A nanobody against a DUF3284 domain-containing protein

The target is a DUF3284 domain-containing protein from Bacillota. Its site is formed mainly by two helical stretches and neighbouring strands, with hydrophobic side chains bordered by polar and charged ones.

Target sequence: MQTTIRLNVNDKDLFEIMERSLLQEVNAQGKKQYKPSDIGKGFSYTKRSGKRQVKVHILNWKKPHLYEARFTSDQDMIEVAYQLDPISDRQVDVTYKEVYRKNGKDKSTFTTRLVEKKAVKQAVRMLKAVEKAIQEDHSS

Starting nanobody: QVQLVETGGGLVQPGGSLRLSCTASGFTISGALLTWYRQAPGKQRELVAVILSKKDGTNYTDSVRGRFTISRDNTKNMVYLQMNSLKPEDTAVYYCNVLWGNSWGQGTQVTVSS

In silico complex, binder last:
Amino acid sequence: MQTTIRLNVNDKDLFEIMERSLLQEVNAQGKKQYKPSDIGKGFSYTKRSGKRQVKVHILNWKKPHLYEARFTSDQDMIEVAYQLDPISDRQVDVTYKEVYRKNGKDKSTFTTRLVEKKAVKQAVRMLKAVEKAIQEDHSS
Amino acid sequence: QVQLVETGGGLVQPGGSLRLSCTASGFTISGALLTWYRQAPGKQRELVAVILSKKDGTNYTDSVRGRFTISRDNTKNMVYLQMNSLKPEDTAVYYCNVLWGNSWGQGTQVTVSS
Repeated sequence: MQTTIRLNVNDKDLFEIMERSLLQEVNAQGKKQYKPSDIGKGFSYTKRSGKRQVKVHILNWKKPHLYEARFTSDQDMIEVAYQLDPISDRQVDVTYKEVYRKNGKDKSTFTTRLVEKKAVKQAVRMLKAVEKAIQEDHSS
Repeated sequence: QVQLVETGGGLVQPGGSLRLSCTASGFTISGALLTWYRQAPGKQRELVAVILSKKDGTNYTDSVRGRFTISRDNTKNMVYLQMNSLKPEDTAVYYCNVLWGNSWGQGTQVTVSS
């Protein structure tokens, strides 16, 4: 499932926030300190979500326009993509895509579509909150 | 792994105040991009507040704007959520997470009732 929203921020500023957030999560593991140049297609790491291990694979990383990742656990698989299409140096169209699959079998069911719909709504709320926080950061 | 722990929840009367804490270990919070979420019984987890790192640009969901304040203390490696003028509808389990994080801790329960 996907949606496109227009944000009143620069594409590079938004992507930088996404990159910093990813690096925070990666570097929280404490084994190795990665830098922005280490992130790219084929990069992977494992994280814990509650009791579950989640493998993260970067499927695409094309700064500042594309971030795509797969999250895999023993229960499910999630693929997400953020596509940033600049309108101007002050506006960007963001397309968020999510594909949810339960472990193995169901390709697209009513329940998987409900999960995807909820995730899209939450992603939009997060993107809008980040937009406003970036704007506050730049105006001060 | 991500090691964010929420504390400071409790029972409080309507109109009261409470300060939640997010403790970070395994990374330095001074550069951190952080969020607070909450989940009321039978409802979806919802975004409450976000803070960006250097200039601490913030945003809040409309239902808490003007009542809640997200802040950080780099010397203690902590992020806070100051909750004022609490209402029964603020009753929820509150979670902190890194921005765009999808790993959730136990959270801290906030109950607002007379």

All structures and binding outcomes here come from a model's predictions, and none has been measured. Residues are numbered sequentially along each chain, without an antibody numbering scheme. Each mutant is made from and compared with the working design, the best so far, which is initially the starting nanobody.

The first mutant changes L to F at position 33 in CDR1, G to N at 57 in CDR2 and G to D at 101 in CDR3. It is expected to be a much weaker binder. The binder's L33 lies against target I17, R20, S21 and Q24, whereas phenylalanine keeps only I17 and R20. N57 trades a backbone hydrogen bond to target D137 for a bond to A133. D101 forms a salt bridge with target K47 but sits near the like charge of E25. Any of these could contribute.

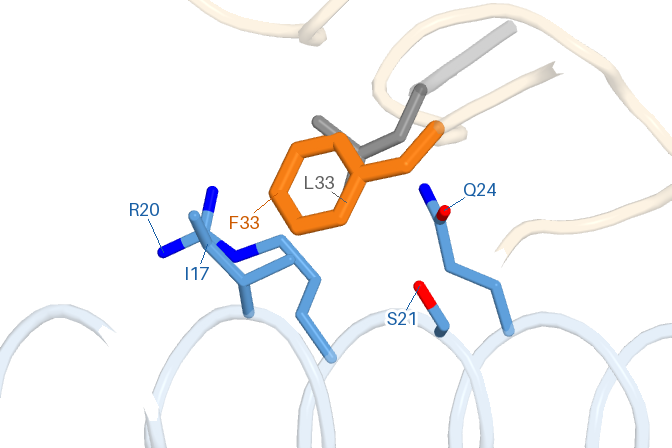
L to F at position 33 beside target I17, R20, S21 and Q24, with the old side chain gray, the new orange and target residues blue. These views use one predicted model apiece and draw its polar contacts as dashes; the text follows the consensus of the predictions, so the two can differ.

Changing L to V at position 52 and G to Q at 57, both in CDR2, is expected to give a much weaker binder. Leucine reaches target I17, A133, I134 and D137, while the shorter valine reaches only A133. Q57 hydrogen-bonds to target A133 and D137, but the binder's T58 loses its bonds to E136. The new polar contacts apparently cannot offset the losses.

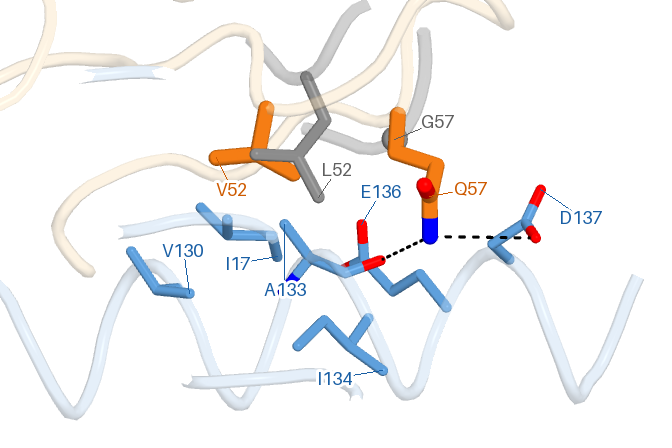
L to V at 52 and G to Q at 57, with target I17, A133, I134 and D137.

With V to T at position 50 in CDR2 and G to L at 101, the mutant is expected to be a much weaker binder. Polar threonine only grazes target A129, where valine rests. Leucine adds contacts with target S21, L22 and E25 and a backbone bond to K47, but the binder's L33 loses its hold on R20, S21 and Q24. Neither substitution can be judged separately.

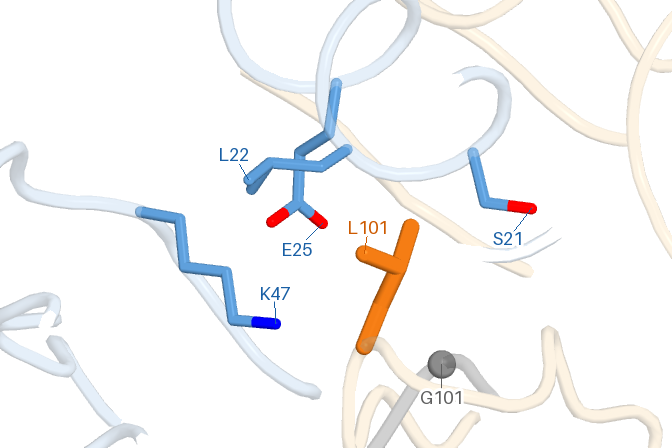
G to L at 101, with target S21, L22, E25 and K47.

A mutant with F to W at position 27 in CDR1 and N to R at 59 in CDR2 is expected to be a much weaker binder. The binder's F27 has no lasting target contact, while N59 lies against target A129, K132 and A133. Arginine might be repelled by K132, but the mutant cannot be placed reliably, so this is conjecture.

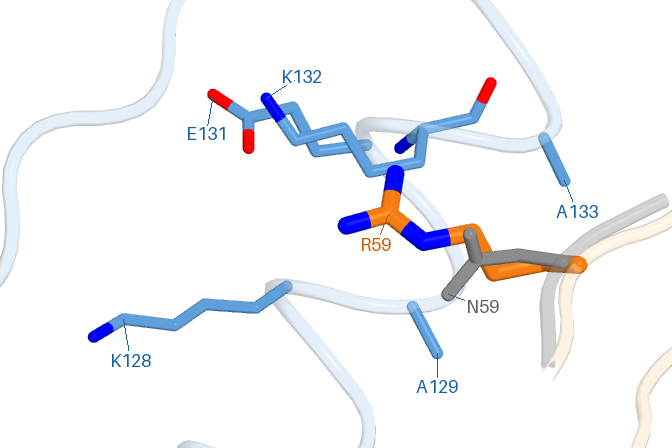
N to R at 59, laid onto the earlier pose, near target A129, K132 and A133.

The pairing of A to S at position 32 in CDR1 with V to M at 50 is expected to be a weaker binder. Serine gains a hydrogen bond to target Q24, and methionine extends beyond A129 to V130 and A133. These added contacts do not explain the decline.

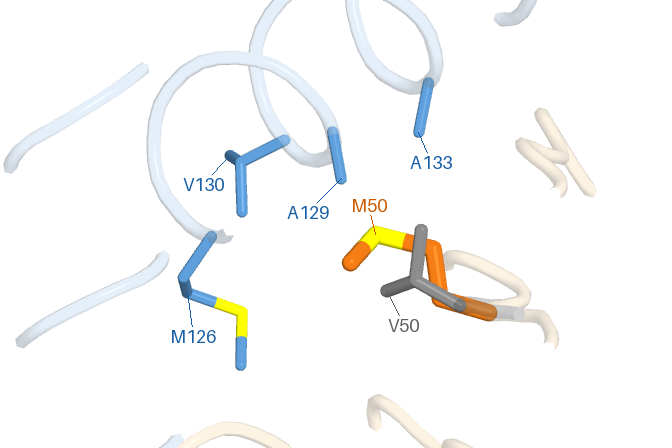
V to M at 50, with target M126, A129, V130 and A133.

Changing T to G at position 28 in CDR1 leaves the expected binding about the same. Neither residue touches the target consistently, so the threonine seems dispensable. The working design remains the starting nanobody.

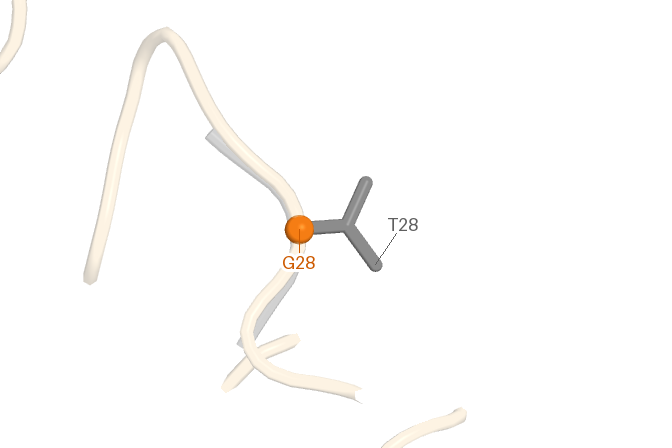
T to G at 28, with no target residue close enough to draw.

Combining T to G at position 28 with L to M at 33 is expected to yield a stronger binder, and this becomes the working design. Methionine keeps leucine's contacts with target I17, R20, S21 and Q24. Elsewhere, the binder's V2 gains a backbone bond to target A28, and its K54 a salt bridge to E16. Since G28 alone changes little, methionine probably makes the difference, perhaps because its flexible chain lets the loops settle.

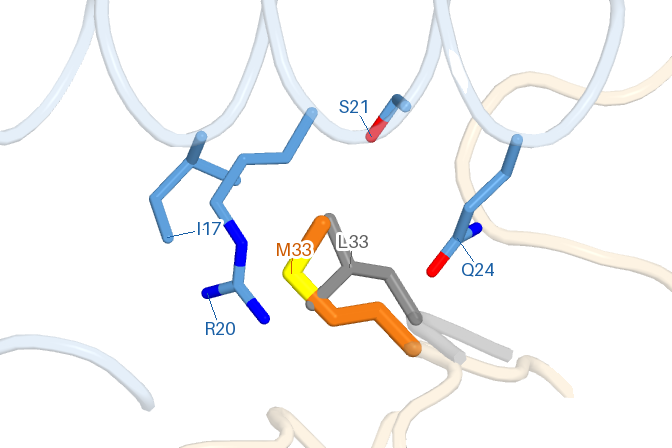
L to M at 33, with target I17, R20, S21 and Q24.

The mutant with M to I at position 33 and G to Y at 101 is expected to be a much weaker binder. Of methionine's partners, isoleucine retains only target I17, perhaps because branching near the backbone fits poorly. Tyrosine leans on target E25, while the binder's framework residues Y37 and L47 leave M126. Either substitution could be responsible.

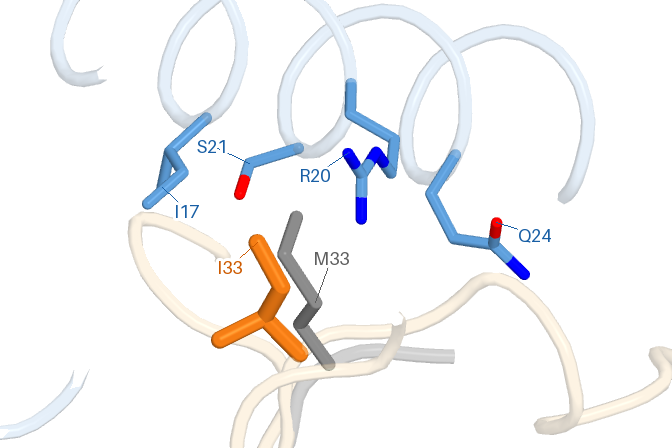
M to I at 33, with target I17, R20, S21 and Q24.

With S to T at position 103 in CDR3, the mutant is expected to be an about equally strong binder, and it is not kept. Both hydroxyls bond to the backbone of target R48, so the extra methyl seems to add little.

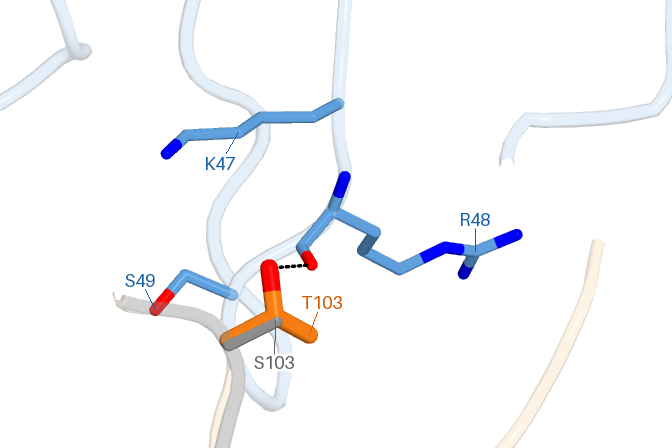
S to T at 103, with target K47, R48 and S49.

Substituting N to Q at position 59 is expected to make a weaker binder. Both amides touch target A129 and K132, but the binder's V50 loses contact with A129. The longer side chain may nudge this part of the interface apart.

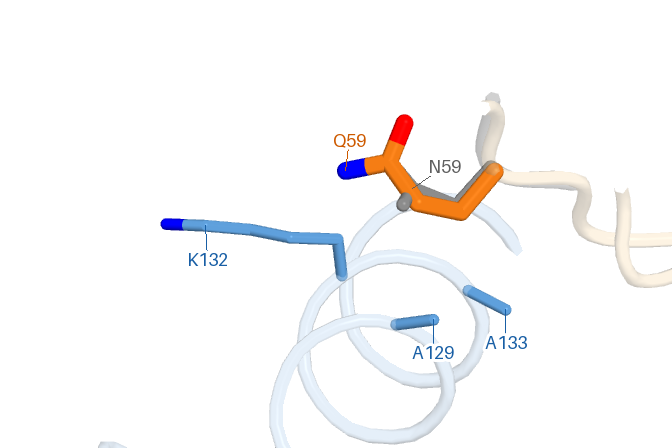
N to Q at 59, with target A129, K132 and A133.

Changing T to E at position 58 in CDR2 and N to Y at 102 in CDR3 is expected to produce a much weaker binder. Threonine bonds to target E136 through both backbone and side chain. Glutamate loses these bonds, plausibly through repulsion between the acids. Tyrosine rests against target K47 and F71 but gives up asparagine's hydrogen bond to K47, so it may share the cost.

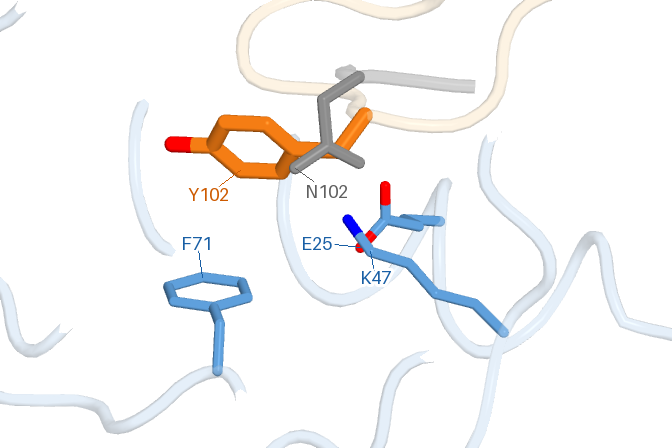
N to Y at 102, with target E25, K47 and F71.

A mutant with A to S at position 32, G to M at 101 and S to T at 103 is expected to be a stronger binder, and becomes the working design. Where glycine only brushes target E25, methionine lies against S21, L22 and E25, with a backbone bond to K47. T103 now bonds to target E25 and K47, while S32 makes only glancing contact. Filling the space at 101 is a plausible cause, though leucine made similar contacts in a much less favored mutant, and the gain belongs to the combination.

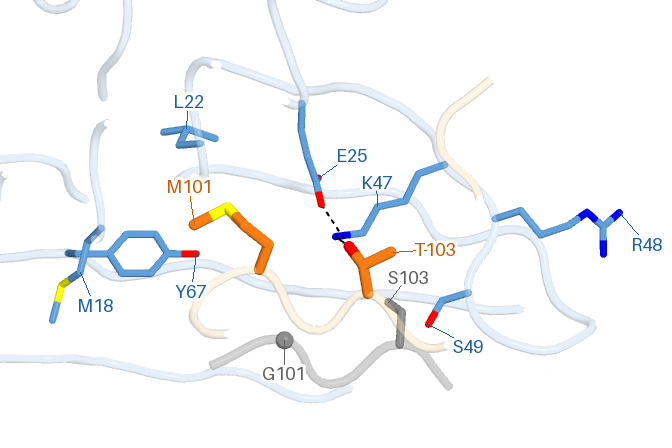
G to M at 101 and S to T at 103, with the old binder laid onto the new pose near target L22, E25 and K47.

With N to D at position 102, the mutant is expected to be a much weaker binder. The backbone bond to target S49 survives, but contact with F71 is lost, and the binder's N-terminal residues leave E25, K47 and R48. A charge is probably costly beside this aromatic ring.

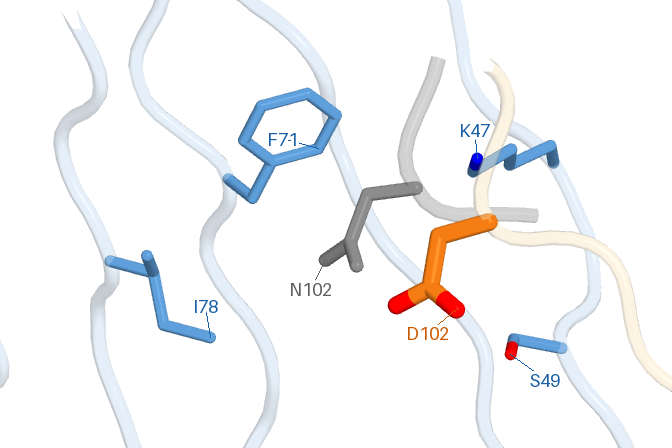
N to D at 102, with target K47, S49, F71 and I78.

Changing V to P at position 50 and G to R at 57 is expected to give a much weaker binder. Proline still touches target A129 but may distort the binder's strand. Arginine lies against target E136 and loses glycine's backbone bond to D137. Every replacement of G57 so far loses that bond, though none is tested alone.

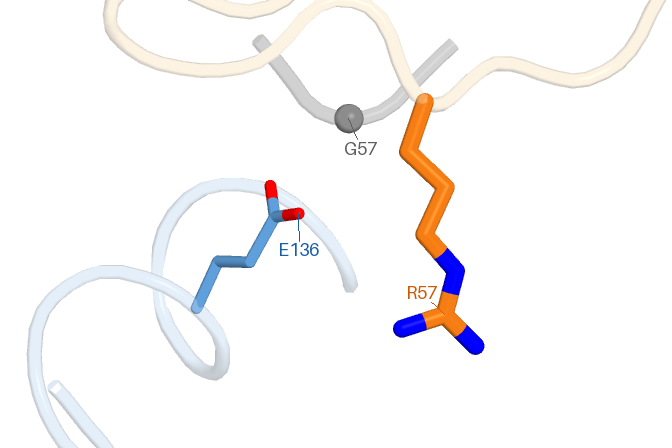
G to R at 57, with the old binder laid onto the new pose near target E136.

The substitution W to F at position 100 in CDR3 is expected to make a stronger binder, which becomes the working design. Phenylalanine keeps tryptophan's contacts with target L14, I17, M18, Y82 and V130 and the backbone bond to Y67, while giving up M126 and L127. The binder's residues 28 to 30 gain backbone bonds to target Q24. The smaller ring may fit this hydrophobic pocket more comfortably, letting CDR1 settle.

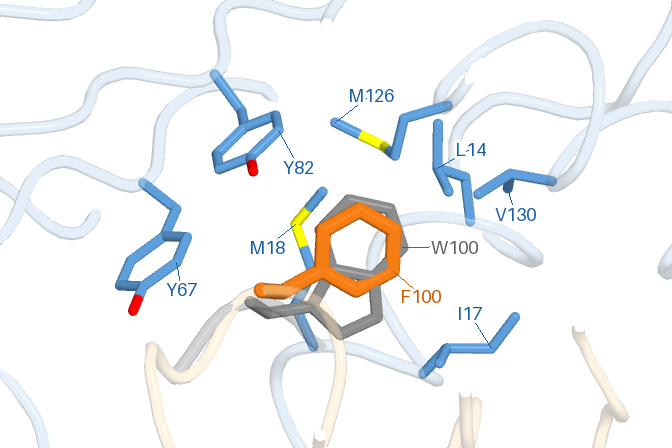
W to F at 100, with target L14, I17, M18, Y67, Y82, M126 and V130.

With M to D at position 101, the mutant is expected to be a much weaker binder. Methionine covers target M18, S21, L22, E25 and Y67. Aspartate gives up this packing and forms a salt bridge with K47 close to the like charge of E25. The bridge apparently cannot repay the repulsion and the lost hydrophobic contact.

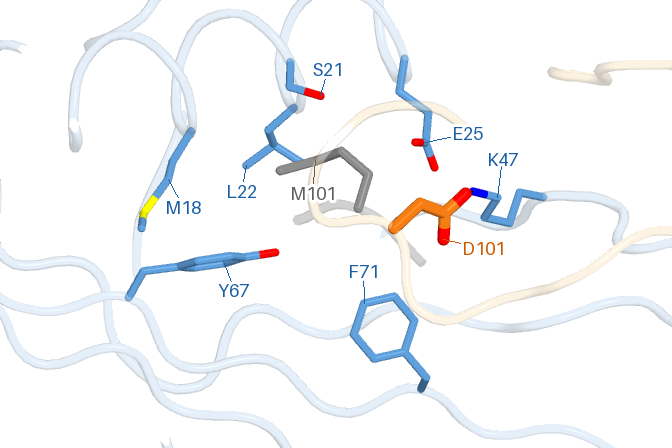
M to D at 101, with target M18, L22, E25, K47 and Y67.

The best design overall carries G28, S32, M33, F100, M101 and T103. It is expected to be a much stronger binder than the starting nanobody, and its interface is predicted with confidence.

Final nanobody: QVQLVETGGGLVQPGGSLRLSCTASGFGISGSMLTWYRQAPGKQRELVAVILSKKDGTNYTDSVRGRFTISRDNTKNMVYLQMNSLKPEDTAVYYCNVLFMNTWGQGTQVTVSS

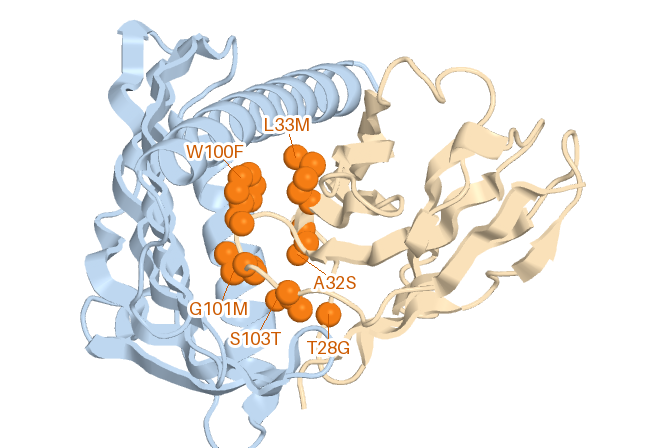
The whole final complex, with the target pale blue, the binder pale orange and side chains that differ from the start as orange spheres.

The predictions favor a binder that fills the target's hydrophobic surface with side chains of moderate size. In CDR3, they prefer phenylalanine to tryptophan at 100, against target L14, I17, M18, Y82 and V130. They favor methionine at 101, beside target M18, L22 and Y67, and neutral asparagine at 102, beside F71. In CDR1, they favor methionine at 33 near target I17, with the loop's backbone bonding to Q24. The binder's CDR2 fares best unchanged, with V50 and N59 against target A129, L52 reaching I17 and I134, G57 bonding to D137, and T58 to E136.

The clearest features to avoid are aspartate at 101 or 102 and, less severely, glutamine at 59. Evidence from combined substitutions also cautions against phenylalanine or isoleucine at 33, a shorter side chain at 52, an acid at 58, and replacing V50 or G57. In these predictions, an added hydrogen bond or salt bridge seldom makes up for lost packing.